# Side-chain swaps in a minibinder for dolichol-phosphate mannosyltransferase subunit 1

The starting design was a 64-residue minibinder with a short strand and two helices, modelled against eukaryotic dolichol-phosphate mannosyltransferase subunit 1.

Target sequence: MPPEYTVLLPTFNERENLPICIWLLEKYLRNVNYEVIVIDDASPDGTQEVAERLQKEYGEDKIILKPREGKLGLGTAYIHGLKYARGEFIILMDADLSHHPKFIPEMIELQKKENVGDSVLQQLR

Starting binder: QLKEIALFSKKELIKIVDEFYEISKKMLKKAGPKGRKELIKIFQEMNELFLQMAQEVAEKRRRQ

Folding the sequences together gives this model.
């Protein structure tokens, strides 16, 4: 089955944080049908090699590596990854552990309630 | 840098991207055939613009 959610995860010099970020995503999203697209901007520190190992560990269907040839900025990395996203819903996050995935389940529940509420509100308006 | 984790429907995010491209084309036109430093600055502004637009949409949804 195709994923319902795509996590867009830009990386540059995140060889140490990327495995932690992926581990946390699987921990909190275990019951969510998701994929992660890692958009690496030509990291010199071995981040792409780490991403390839994570693909083998978690599955190439779950961890998708889409590298770019240079450091082109965070905003365009998200746009680049969006082209490959299979999910109906897109999650934007950083790989530097400044954003904890434990909050994603709450965001998904709010999204589900908002979609039902939006439909009702549109009918009343 | 992204202020906080954001969740969008794919359709919503595509609309933000489309608007971003339209604004970016106008920014590039204003720059004209200028030196490399101007192009780098404009590119940095375009990256910041997309993040700001996405964050504003996410914040608007949260307040509703």
């Amino acid at each position: 089955m195709p994923p319902e959610y795509t996590v867009l995860l830009p990386t540059f010099n995140e060889r140490e944080n990327l495995p932690i970020c992926i581990w946390l995503l699987e921990k909190y999203l275990r019951n969510v049908n998701y994929e992660v697209i890692v958009i690496d901007d030509a990291s010199p520190d071995g981040t792409q090699e780490v991403a390839e190992r994570l693909q083998k560990e978690y599955g190439e269907d779950k961890i998708i590596l889409k590298p770019r040839e240079g450091k082109l900025g965070l905003g365009t990395a998200y746009i680049h990854g969006l082209k490959y996203a299979r999910g109906e819903f897109i999650i934007l996050m950083d790989a530097d552990l400044s954003h904890h995935p434990k909050f994603i389940p709450e965001m998904i529940e709010l999204q589900k309630k908002e979609n039902v509420g939006d439909s009702v509100l549109q009918q009343l308006r | 840098q992204l202020k906080e984790i954001a969740l969008f429907s794919k359709k919503e995010l595509i609309k933000i991207v489309d608007e971003f491209y339209e604004i970016s084309k106008k920014m590039l036109k204003k720059a004209g055939p200028k030196g490399r430093k101007e192009l780098i600055k404009i590119f940095q502004e375009m990256n910041e613009l997309f993040l700001q637009m996405a964050q504003e949409v996410a914040e608007k949804r949260r307040r509703q």

The binder's opening loop lay near target H99, and its strand paired with the target strand at I90 and L92. Its first helix covered target I79 and L82, while its second crossed target L72 to I79.

All structures and binding outcomes here were computed, not measured. Each step was compared with the baseline, meaning the best design up to that point.

## Step 1: L51I+A54V+R61K

Binding after L51I+A54V+R61K was predicted to improve greatly. Binder V54, on the second helix, rested against target L92, which alanine had only grazed. I51 kept target G75 and Y78 but left L74, and K61 gave up the arginine's salt bridge to target E114. Fuller hydrophobic packing around L92 was a plausible cause, although no swap was tested alone. All three were carried into the new baseline.

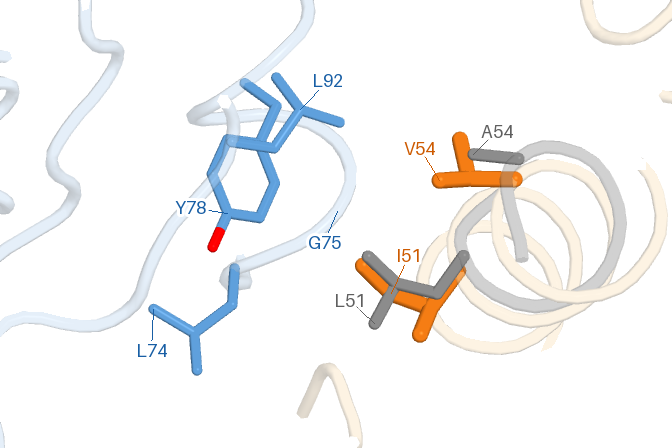
L51I and A54V beside target L74, G75, Y78 and L92, with old side chains gray, new ones orange and target residues blue. Dashes in these pictures mark polar contacts in a single prediction; a bond that most other predictions lack is treated as absent in the text.

## Step 2: N47Q

For the binder carrying N47Q, predicted association was disfavored relative to the baseline. N47, on the second helix, had hydrogen-bonded to the backbone of target L72, G75 and T76, around the start of a target helix. Glutamine stayed against G73 but traded that network for a backbone bond to L74. Its extra methylene probably placed the amide out of register, and the swap was dropped.

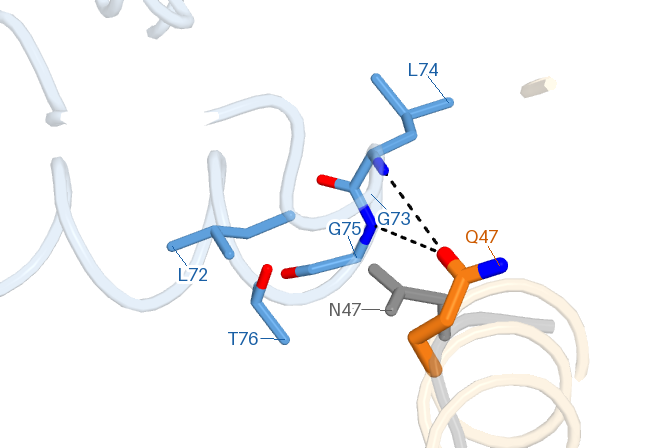
N47Q with target residues L72 through T76.

## Step 3: F8W

With F8W, the complex was expected to form far less readily. Tryptophan kept this strand position's backbone bond to target I90 and its contact with L92, and added packing against I90. However, binder A6 lost its backbone pairing with target L92, and binder L2 lost its packing against H99. The larger ring seemed to disturb the neighboring strand and loop, so F8 stayed.

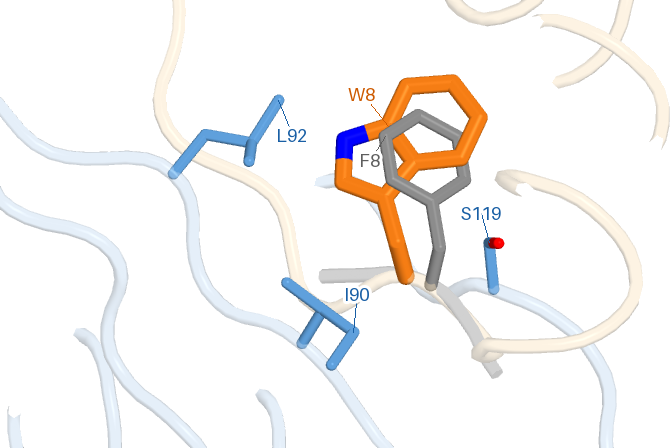
F8W with target I90, L92 and S119.

## Step 4: K10L+F50Y+I51L

K10L+F50Y+I51L was evaluated for binding, and the computed call was strongly unfavorable. The variant could not be placed reliably on the target. In the baseline, binder K10 had hydrogen-bonded to the backbone of target A85, which a leucine side chain cannot do. Tyrosine added a hydroxyl to a ring that had lain against target G75 and I79, while I51L restored the starting residue. Their separate effects were unresolved, and none was kept.

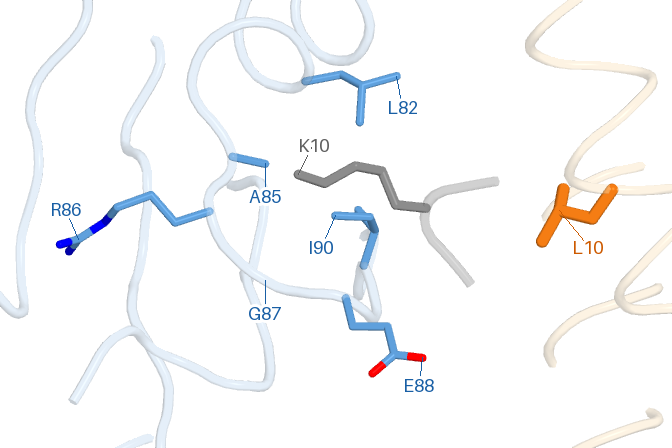
K10L laid onto the baseline pose, near target L82, A85, E88 and I90.

## Step 5: E4L+K10G+F20M

Once the binder acquired E4L+K10G+F20M, the complex was predicted to be much less stable. No dependable binding arrangement emerged. Binder E4 had only brushed target H99, whereas K10 had lain against A85 and I90, and F20 against I79. Glycine removed the lysine side chain and may have loosened the start of the first helix, but any of the swaps could have contributed. The baseline stood.

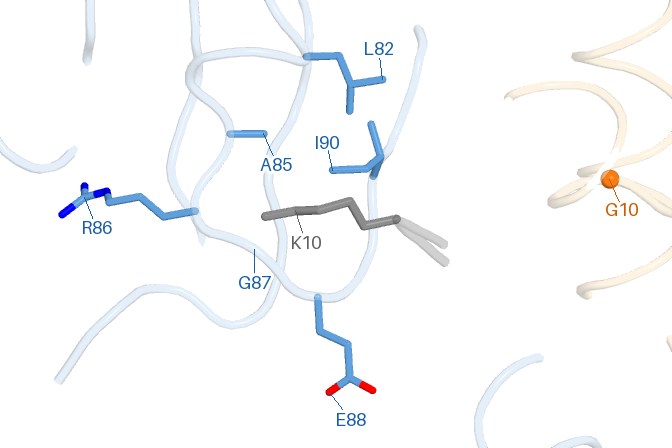
K10G superimposed on the baseline pose, with target L82, A85, E88 and I90.

## Step 6: Q1L+L2F+L7I

Modelled binding deteriorated sharply after Q1L+L2F+L7I. Binder position 1 exchanged its hydrogen bond to target D96 for nonpolar contact with L74. F2 and I7 kept the same partners as the leucines they replaced, although binder I5 lost target M107 and other packing slipped at binder K10 and N47. These modest changes did not clearly explain so large a decline, and the set was discarded.

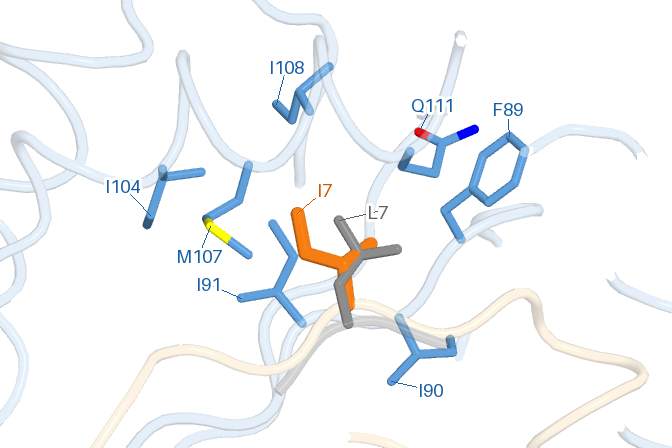
L7I among target I91, M107, I108 and Q111.

## Step 7: N47L

For the binder carrying N47L, computed association was heavily disfavored, and the model gave no trustworthy complex. Leucine is close to asparagine in size but cannot form side-chain hydrogen bonds with target L72, G75 or T76. Together with the glutamine result, this suggested that the site needed both a polar group and the proper reach. N47 was retained.

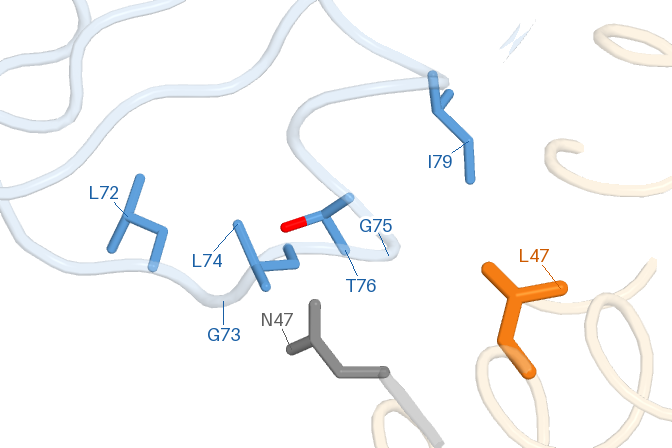
N47L laid onto the baseline pose, beside target L72 through T76 and I79.

## Step 8: L7F+K10Q+N47H

With L7F+K10Q+N47H, the complex was predicted to form much less readily. Its geometry was too uncertain to read new contacts from. Binder L7 had nestled among target I91, M107, I108 and Q111, K10 had reached the A85 backbone, and N47 had held its polar network. Replacing N47 was a reasonable suspect given the single swaps there, but this step could not isolate it. Nothing was carried forward.

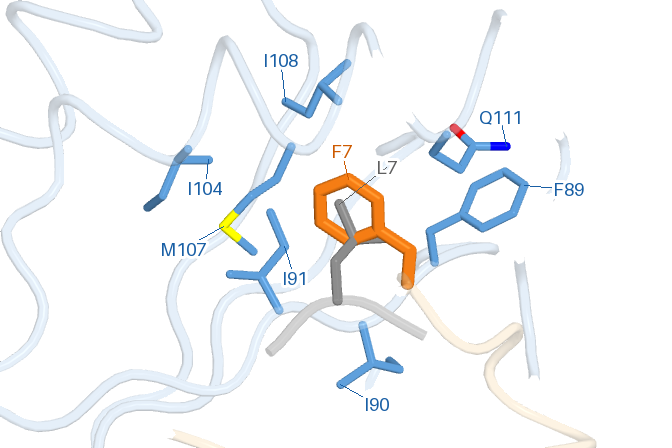
L7F near target F89, I91, M107, I108 and Q111.

## Step 9: L2A

L2A was assessed next, and the predicted effect on binding was strongly unfavorable. In the binder's opening loop, L2 had sat against target Y78, L92 and H99 and made a backbone bond to H99. Alanine held no lasting contact. Binder K3 picked up a backbone bond to H99, but N47 lost some of its hold on target T76. A methyl group was probably too small to anchor the loop, and L2 stayed.

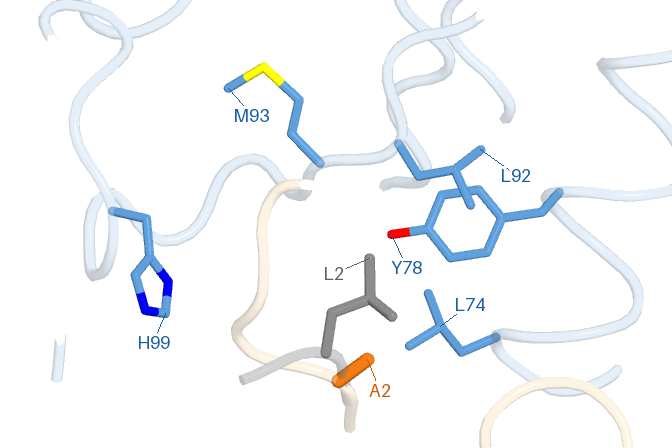
L2A with target Y78, L92, M93 and H99.

## Step 10: F8V+L13I+N47T

Given F8V+L13I+N47T, the modelled complex was far less stable. Binder V8 kept its backbone pairing with target I90, but both it and I13, on the first helix, lost contact with target L92. T47 touched target G75 and T76 without the asparagine's hydrogen bonds. Hydrophobic cover and polar bonding thus shrank together, and either might have caused the decline. The swaps were dropped.

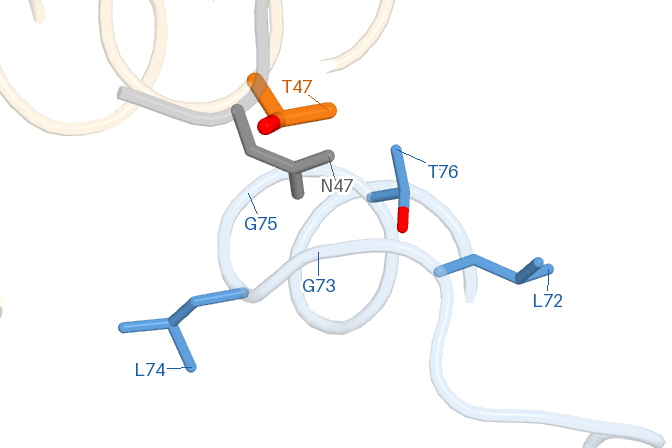
N47T beside target residues L72 through T76.

## Step 11: A6S+L7F+I51V

Binding after A6S+L7F+I51V was predicted to deteriorate. Binder S6 preserved the backbone pairing with target L92. F7 reached target Y5 and F89 but lost I108, and the smaller V51 touched L74 instead of G75 and Y78. Leaving those partners may have cost more than the new contacts returned, though no single swap could be blamed. The baseline was unchanged.

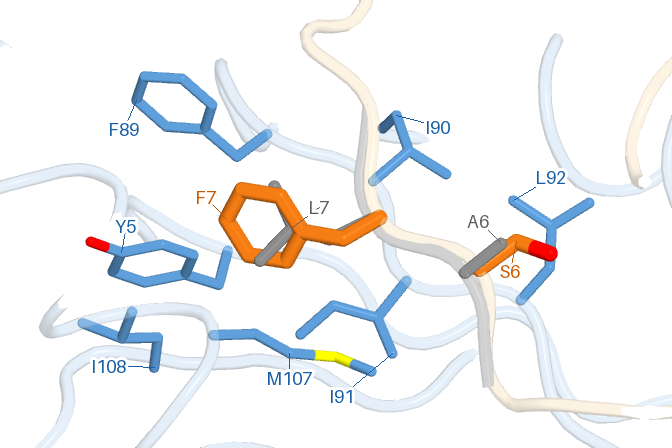
L7F and A6S with target Y5, F89, I91, L92, M107 and I108.

## Step 12: L2W+I5L+S9F

For the binder carrying L2W+I5L+S9F, predicted association was strongly disfavored. No convincing bound structure was obtained. Previously, binder L2 had fitted against target Y78, L92 and H99, I5 against H99, I104 and M107, and S9 against F89. The bulky new rings could have crowded the loop and strand, but that remained a guess, and the set was discarded.

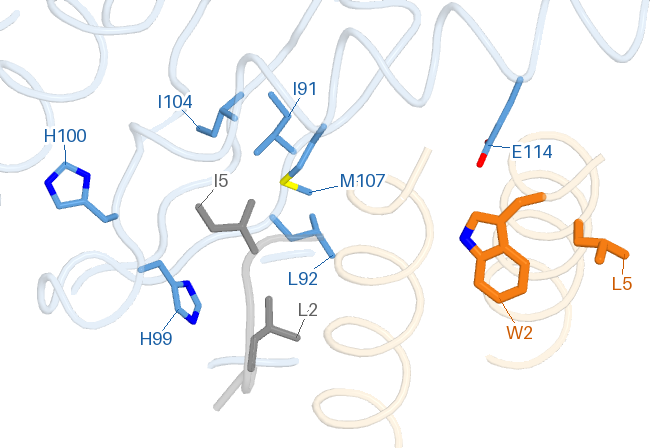
I5L and L2W laid onto the baseline pose, near target L92, H99, I104 and M107.

## Step 13: A6I

With A6I, the complex was expected to form more readily. Isoleucine kept the backbone pairing with target L92 and added no steady contact of its own. The gains appeared in the preceding loop, where binder L2 and I5 met target M93 and L2 formed a backbone bond to D94. Beta-branched residues favor strand geometry, so I6 may have steadied the strand and helped seat the loop. This variant became the baseline.

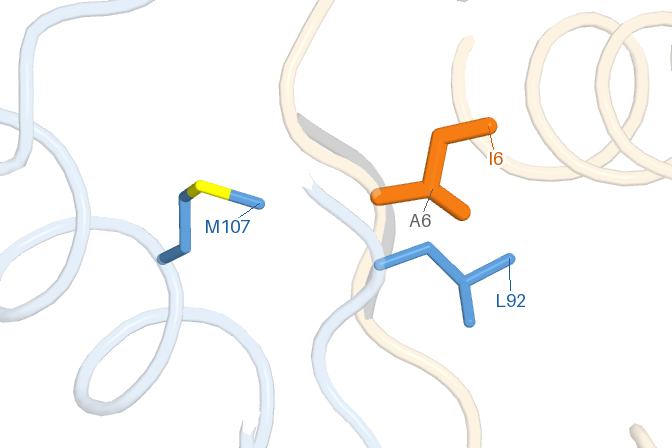
A6I with target L92 and M107.

## Step 14: I6F+K10R+Y21S

The computed verdict on I6F+K10R+Y21S was unfavorable for binding. Binder F6 added packing against target L92. R10 gained a backbone bond to target R86 and leaned on E88, but lost the lysine's packing against A85 and I90. S21 gave up the tyrosine's faint contact with target I79. Losing the branched residue or the lysine's fit may have outweighed the additions, and none of the swaps was kept.

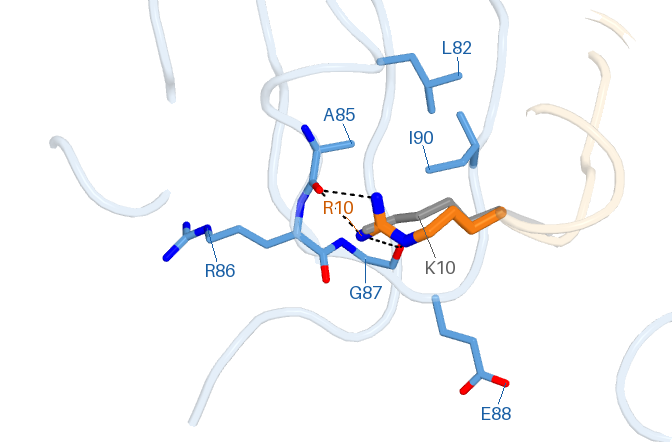
K10R with target A85, R86, G87, E88 and I90.

## Step 15: Y21W+F43L+F50L

After the binder acquired Y21W+F43L+F50L, the complex was predicted to be less stable. Binder W21 lay more fully against target I79, and L50 still met G75 and I79. However, L43 lost the phenylalanine's contacts with target L72 and T76, and binder L2 lost its bond to D94. The uncovered patch at position 43 was a plausible cause, though it was not isolated. The baseline held.

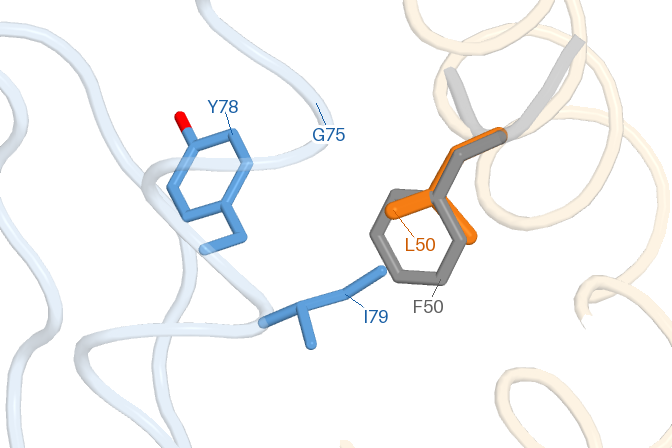
F50L with target G75, Y78 and I79.

## Step 16: Q1H

Modelled binding remained comparable after Q1H. Histidine preserved the hydrogen bond from the binder's first residue to target D96, and binder E4 gained a backbone bond to H99. Either polar side chain appeared able to serve the aspartate. With no clear advantage, the swap was not adopted.

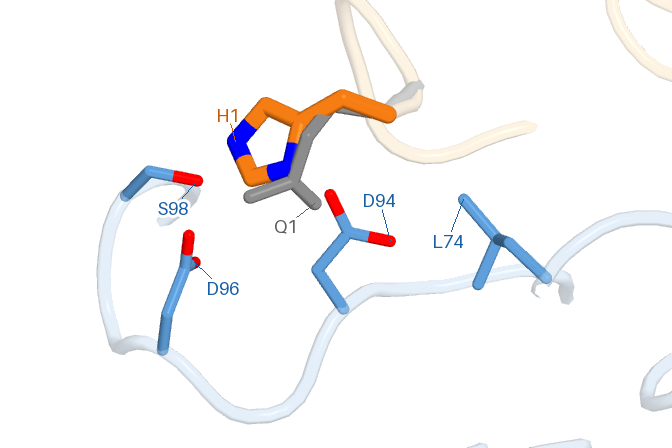
Q1H with target L74, D94, D96 and S98.

## The final design and what the target wants

The best design was the step 13 variant, carrying A6I+L51I+A54V+R61K. It was predicted to bind far better than the start, with a confidently modelled interface.

Final binder: QLKEIILFSKKELIKIVDEFYEISKKMLKKAGPKGRKELIKIFQEMNELFIQMVQEVAEKKRRQ

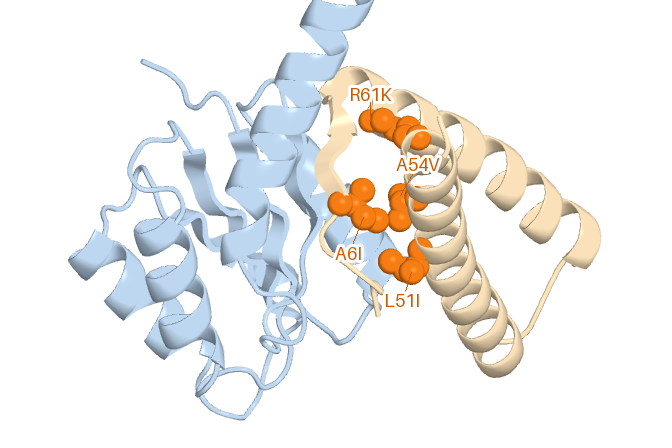
The whole final complex, with the target pale blue, the binder pale orange and side chains that differ from the start as orange spheres.

The predictions favored a binder strand paired with target I90 and L92, with beta-branched isoleucine at position 6 and phenylalanine at 8. They also favored a hydrophobic leucine at 2 against target Y78, L92 and M93, and asparagine at 47 to hydrogen-bond around the start of the target helix. Position 1 accepted glutamine or histidine facing target D96.

Other preferences rested on combined swaps and were less certain. Binder I5 and L7 covered the patch around target M107, K10 reached the backbone at A85 and G87, and L13 met L82 and I90. Aromatic F20, F43 and F50 lay across target L72 to I79, with branched I51 and V54 against Y78 and L92, respectively. The best design did without the salt bridge to target E114.

The predictions argued against shrinking binder L2 to alanine, enlarging F8 to tryptophan, and making N47 longer or nonpolar. Extra contacts from a bigger side chain were no guarantee of better modelled binding, particularly when the strand pairing suffered.